# Nanobody design against a YqcG toxin domain

The target was the toxin YqcG C-terminal domain-containing protein from Bacillales.

Target sequence: MYKRSSFRKGTRVKAESEAPKNASGKMICPTCGKDIPDSITINTKNGPVKRIGYDLDHYPDTWAERVVSMKTGEVKPTRKEVLDEYNARLRVQCHECNISHKFEGIEGTYKGEIKE

Starting nanobody (VHH), numbered sequentially: QVQLQESGGGLVQPGGSLRLSCSASGSFHRLFFMGWYRQALGKQRELVANIDNHLDTDYIDSVKGRFTISRDNAKNMVYLQMNSLKPEDTAVYFCNAEEFKGKDGYYFEEYWGQGTQVTVSS

Co-folded model of the target and the binder:
Amino acid sequence: MYKRSSFRKGTRVKAESEAPKNASGKMICPTCGKDIPDSITINTKNGPVKRIGYDLDHYPDTWAERVVSMKTGEVKPTRKEVLDEYNARLRVQCHECNISHKFEGIEGTYKGEIKE
Amino acid sequence: QVQLQESGGGLVQPGGSLRLSCSASGSFHRLFFMGWYRQALGKQRELVANIDNHLDTDYIDSVKGRFTISRDNAKNMVYLQMNSLKPEDTAVYFCNAEEFKGKDGYYFEEYWGQGTQVTVSS
Repeated sequence: MYKRSSFRKGTRVKAESEAPKNASGKMICPTCGKDIPDSITINTKNGPVKRIGYDLDHYPDTWAERVVSMKTGEVKPTRKEVLDEYNARLRVQCHECNISHKFEGIEGTYKGEIKE
Repeated sequence: QVQLQESGGGLVQPGGSLRLSCSASGSFHRLFFMGWYRQALGKQRELVANIDNHLDTDYIDSVKGRFTISRDNAKNMVYLQMNSLKPEDTAVYFCNAEEFKGKDGYYFEEYWGQGTQVTVSS
């Protein structure tokens, strides 16, 4: 019921659109300010794998917190309602910040240089 | 690789309807996302509608209730039914698809059609 899934295309597009950008229009991480590369390489037990350069971060409430909230409600959600929540309120974040857990629920202070 | 072919664009009066089609051919295992973007003259390309392999749909607000996306997974076809068309819907419409290389959506290849013109004017 509450298993993670791939994010919808519109969710990814919206998060990229809302991401802070540096002066050259490149996305930056809101929590550490580093440029978001087009891709990164991660090490797996089957060798290195190339992937998109950011993670999508549930913010300000983490996915675990949202799951607890849905499970303890009086009315259990449908699978569609779970997926709608999974695709709600996400930000682009660099992989390092995301896996560190140091910034869970923390508003990023790096707002970028391009406003429009 | 993957070739996307659009059809169904054209000239229509305000309030009219058009149905866009896109077929995918070539060498691929499975296209997880298929959908439509549009680009009006002098503007950036924007997502319009997307549908995943499980038929979960996604629309921008300005087209909700007027446009309907659907797909036939067996034929690798995606369709956009555009009703109640407005002059601001005038744009080149591009078919888009993503082939996922992993389970979490961070590993994908992206493909684009050449675009089909939709013009809404009296």

All structures and changes in binding were predicted by computation, and none was checked by measurement.

Candidate 1 carried D58S in the binder's CDR2, where the aspartate had hydrogen-bonded to the backbone of target G10. The mutation decreased predicted affinity. No reliable pose emerged, and serine may have been too short to keep the contact. The starting design remained the template.

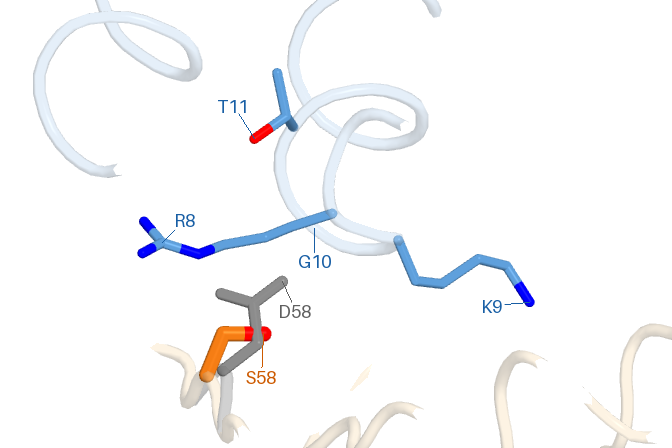
D58S beside target R8 to T11, with the old side chain gray, the new one orange and target residues blue. Only one of the repeated predictions is pictured each time, with dashes for its possible hydrogen bonds; some don't hold up in repeat predictions, and the text doesn't count them.

Candidate 2 combined D56E and Y106F. Binder D56 had formed a salt bridge with target R8. Y106, in CDR3, had rested against target R51, I52 and D55 and hydrogen-bonded to the backbones of I52 and L56. Under these mutations, predicted binding was worse. The pose was uncertain, and neither could be blamed alone.

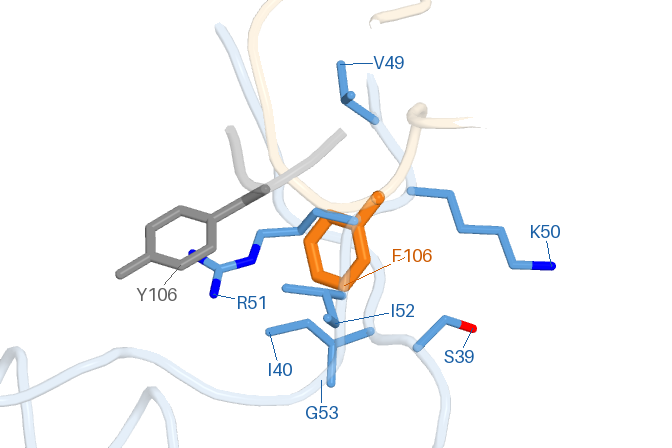
Y106F with target V49 to G53.

Candidate 3 paired Y106F with Y107V, whose original ring had lain along target V49, K50 and R51. Carrying both, the binder was expected to attach less firmly. It could not be placed with confidence, though the smaller valine would probably cover less of that strand.

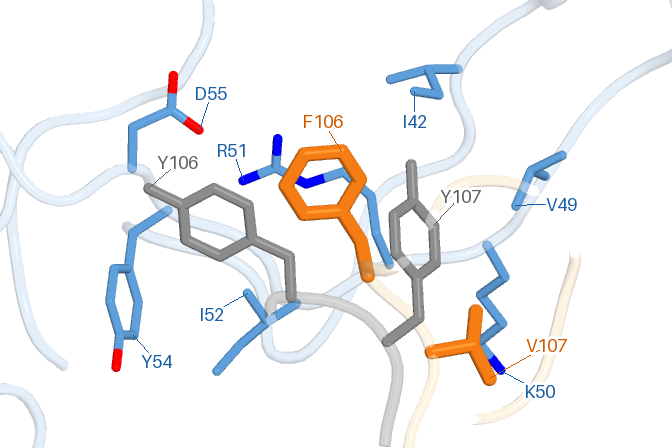
Y106F and Y107V with target I42, V49 to I52, Y54 and D55.

Candidate 4 introduced F33N and D58Y, replacing a CDR1 ring that touched target R8 and K9 and the aspartate bonded to target G10. The binder was predicted to bind better. N33 only grazed target K9 and R12, while Y58 packed against G10 and V13. Binder F32 lost target S6, and binder N96 lost its hydrogen bond to K9. The tyrosine's nonpolar contact may have helped, although neither mutation was tried alone. This became the template.

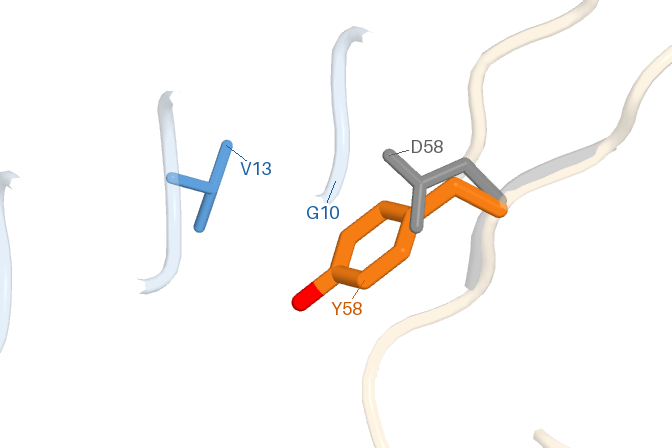
D58Y with target G10 and V13.

Candidate 5 carried N96Y, at a CDR3 residue then only brushing target K9. The mutation sharply decreased predicted affinity and left no dependable pose. A ring probably crowded the space around the lysine.

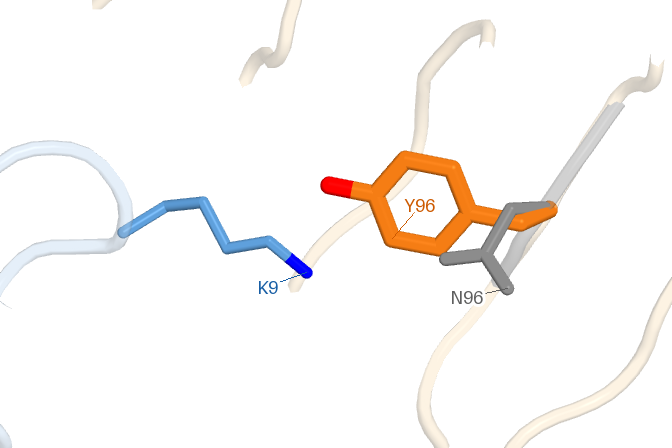
N96Y with target K9.

Candidate 6 combined F100V, at a ring resting on target S6, with Y106F, at the tyrosine bonded to target I52 and L56. Predicted binding was much worse. Without a trustworthy pose, the cause stayed unclear.

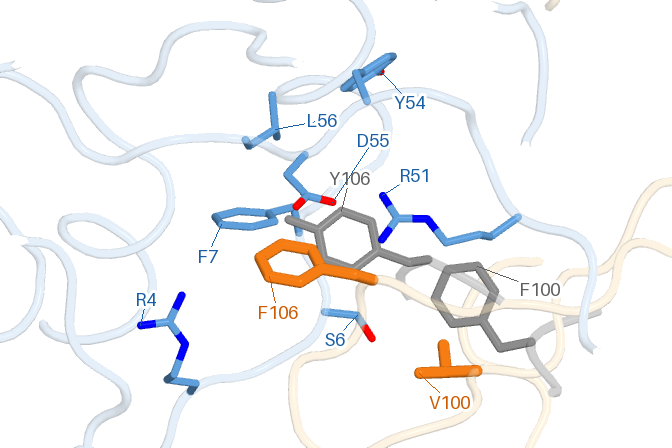
F100V and Y106F with target S6, F7, R51, D55 and L56.

Candidate 7 carried F100Y and F108A. Binder F100 had touched target S6, and F108 had covered target R12 and I52. The binder was expected to attach far less firmly. No convincing pose was found; alanine may have left a gap, but the tyrosine could also have contributed.

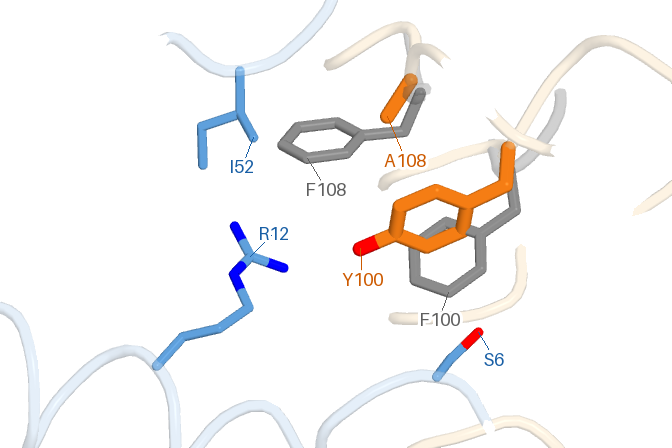
F100Y and F108A with target S6, R12 and I52.

Candidate 8 paired G105S with Y106F. The glycine's backbone had hydrogen-bonded to target S6, and the tyrosine had bonded to target I52 and L56. The binder was predicted to bind about equally well. S105 bonded to the backbone of target F7. F106 kept the I52 backbone bond and packed against target F7, R51, Y54, D55 and L56, which perhaps offset the lost bond to L56. The template stayed unchanged.

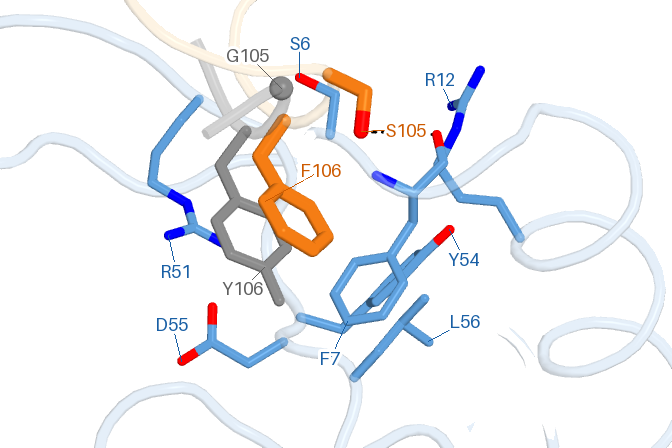
G105S and Y106F with target S6, F7, R51 and Y54 to L56.

Candidate 9 introduced F100N and D104M in CDR3, where F100 had rested on target S6 and D104 had scarcely reached it. The pair increased predicted affinity. N100 made no lasting contact, but M104 formed a backbone-to-backbone hydrogen bond with target F7. Binder N96 regained its bond to target K9 and binder Y106 reached F7, while Y58 lost target V13. Since the new M104 bond involved no side chain, the loop may simply have settled better. Both mutations entered the template.

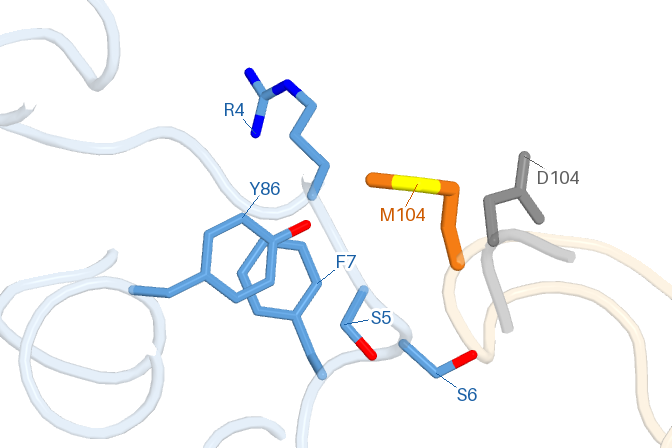
D104M with target R4 to F7 and Y86.

Candidate 10 combined N50D, at a CDR2 residue against target K9, with Y107Q, at the ring on target V49 and R51. Under these mutations, predicted binding was worse. Both new residues kept the same neighbours, and D50 gained no salt bridge, so the contacts did not explain the decline.

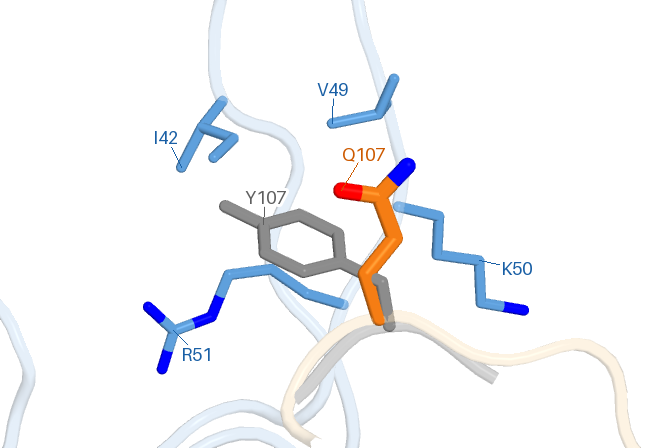
Y107Q with target I42 and V49 to R51.

Candidate 11 carried Y106H alone. The tyrosine had packed against target F7, R51, I52 and D55, with hydrogen bonds to the I52 and L56 backbones. Carrying histidine, the binder was expected to attach more firmly. H106 gave up I52 but kept the other contacts, and binder F32 gained target S6, R8 and L83. Binder M104 and G105 lost their backbone bonds, and F108 lost target I52. The smaller polar ring may have let CDR1 sit closer while still bonding to L56. This became the template.

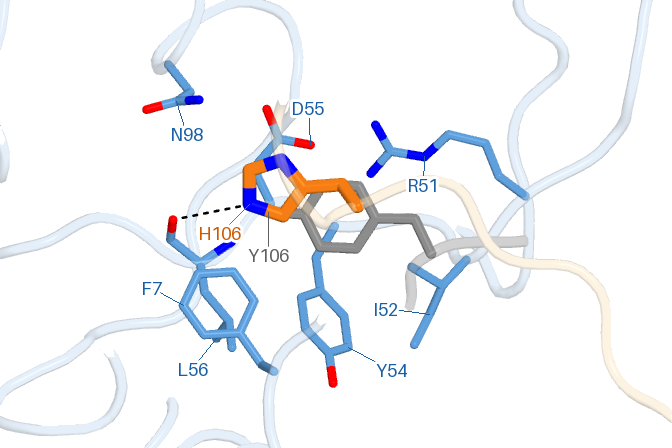
Y106H with target F7, R51, I52, D55 and L56.

Candidate 12 combined F32Y and E98Y. Binder F32 had nestled against target S6, F7, R8 and L83, and E98 had formed salt bridges with target K9 and R12. The binder was predicted to bind much worse, and its pose was unresolved. Losing both salt bridges was a plausible cause, though the added hydroxyl at 32 could not be excluded.

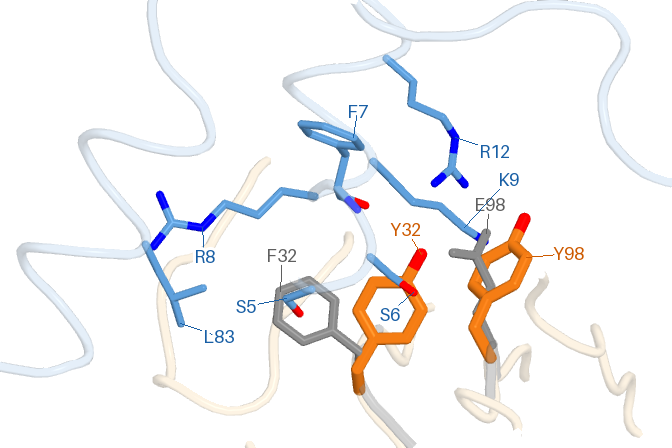
F32Y and E98Y with target S6 to K9, R12 and L83.

Candidate 13 paired F32S with G105R, whose glycine had lightly touched target S5, S6, F7 and Y86. The mutations decreased predicted affinity. S32 hardly reached target S6, and R105 lay against the like-charged target R4. Binder H54 lost target R79 and K80, and M104 lost R4. Both reduced packing and repulsion probably mattered.

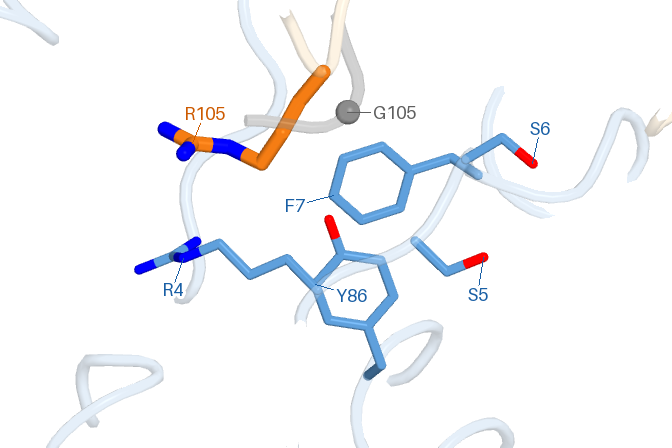
G105R with target R4 to F7 and Y86.

Candidate 14 carried N96W and F108Y. Binder N96 had hydrogen-bonded to target K9, and F108 had lain against target R12. Predicted binding was far worse, with no credible pose. Crowding at 96 would fit the earlier N96Y result, although F108Y was never tried separately.

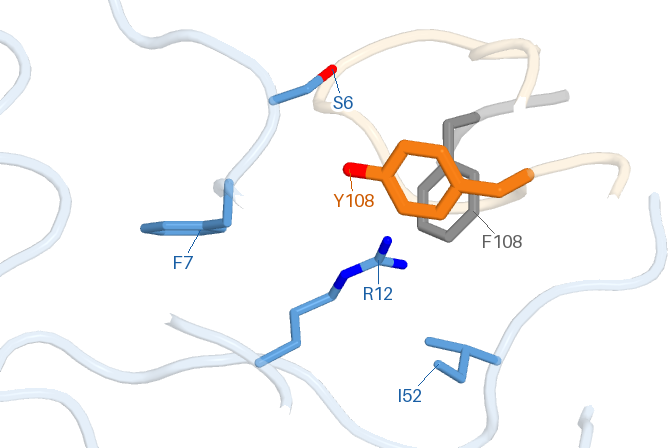
F108Y with target S6, F7, R12 and I52.

Candidate 15 combined F32L, at the ring on target S6 to R8 and L83, with Y107R, at the ring then on target I42 and V49. The binder was expected to attach much less firmly. The pose shifted, leaving L32 without a stable contact, while R107 lay along target V49 to R51 and bonded to the K50 backbone. Binder N33 lost its bond to target F7, and binder D52 its salt bridge to target R8. New contacts from binder L47, M104 and H106 apparently did not compensate.

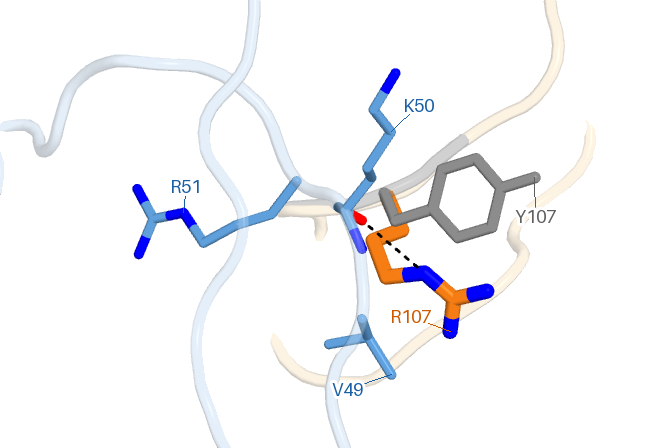
Y107R with target V49, K50 and R51.

Candidate 16 changed that same CDR1 ring alone, with F32R. The binder was predicted to bind far worse. R32 only skimmed target S6, and the losses and gains elsewhere matched candidate 15. This suggested that F32 helped hold the neighbouring N33 and D52 contacts in place.

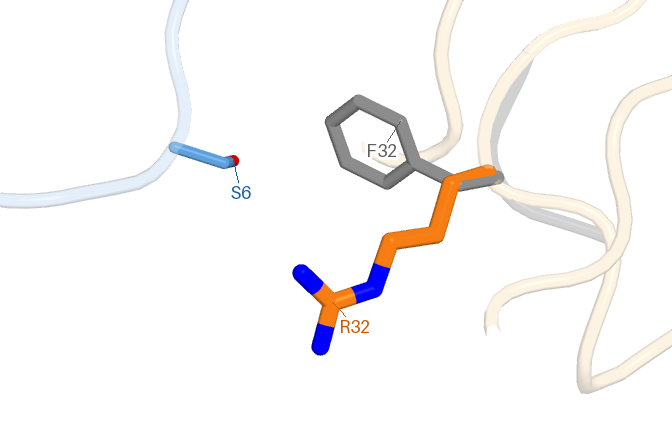
F32R with target S6.

Candidate 17 introduced N33D and K103Y. Binder N33 had bonded to the backbone of target F7 and touched R8 and K9, while K103 had just reached target R4. The pair greatly decreased predicted affinity, and no clear pose remained. Aspartate cannot donate a side-chain hydrogen bond as asparagine can, which may have mattered despite the positive charges nearby.

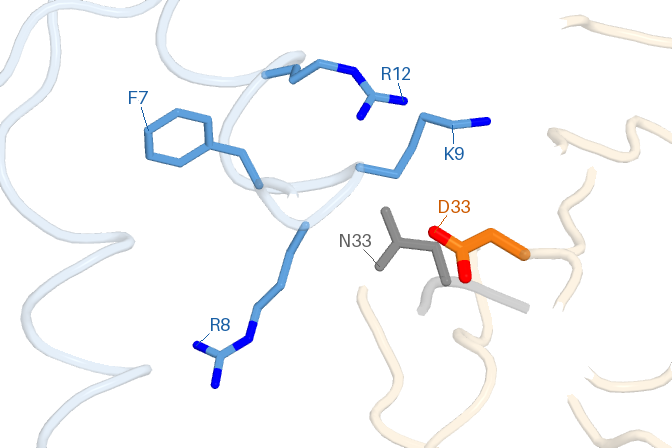
N33D with target F7, R8, K9 and R12.

Candidate 18 carried D56L. The aspartate had formed a salt bridge with target R8 while lying near the like-charged target D84. Under D56L, predicted binding was much worse. Leucine still touched R8, but binder F32 lost target L83, and H54 lost target R79 and K80. The salt bridge was probably worth more than relief from the repulsion.

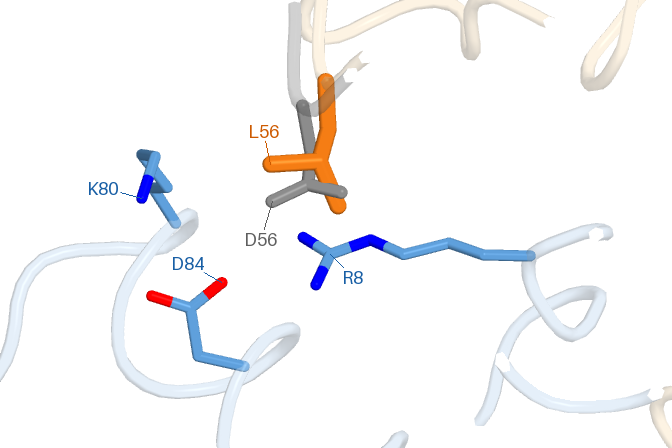
D56L with target R8, K80 and D84.

The best design was candidate 11, carrying F33N, D58Y, F100N, D104M and Y106H. It had a confidently modelled interface and was predicted to bind far better than the starting nanobody.

Final sequence: QVQLQESGGGLVQPGGSLRLSCSASGSFHRLFNMGWYRQALGKQRELVANIDNHLDTYYIDSVKGRFTISRDNAKNMVYLQMNSLKPEDTAVYFCNAEENKGKMGHYFEEYWGQGTQVTVSS

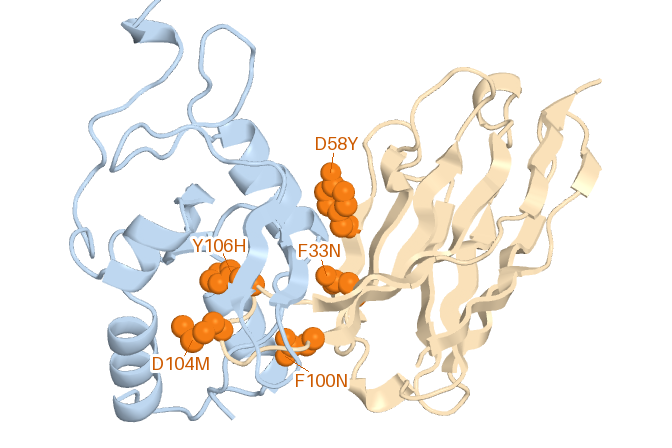
The final complex, with the target pale blue, the binder pale orange and the side chains that differ from the start as orange spheres.

Against this target, the predictions favored acidic and polar partners around its basic R8, K9 and R12. Binder D52 and D56 paired with R8, E98 paired with K9 and R12, and Y37 and N96 hydrogen-bonded to K9. Extra acids at binder positions 33 and 50 brought no gain in the pairs tried.

The predictions also favored rings around that charged centre: phenylalanine at binder position 32 against target S6 to R8 and L83, histidine at 106 bonding to the target L56 backbone, Y107 on target I42 and V49, and F108 on target R12. N33 with Y58, and N100 with M104, were supported only as pairs. The clearest things to avoid were a bulky ring at binder position 96, arginine at 32 and a nonpolar replacement for D56. Combinations that removed E98 or put a positive charge beside target R4 were also disfavored.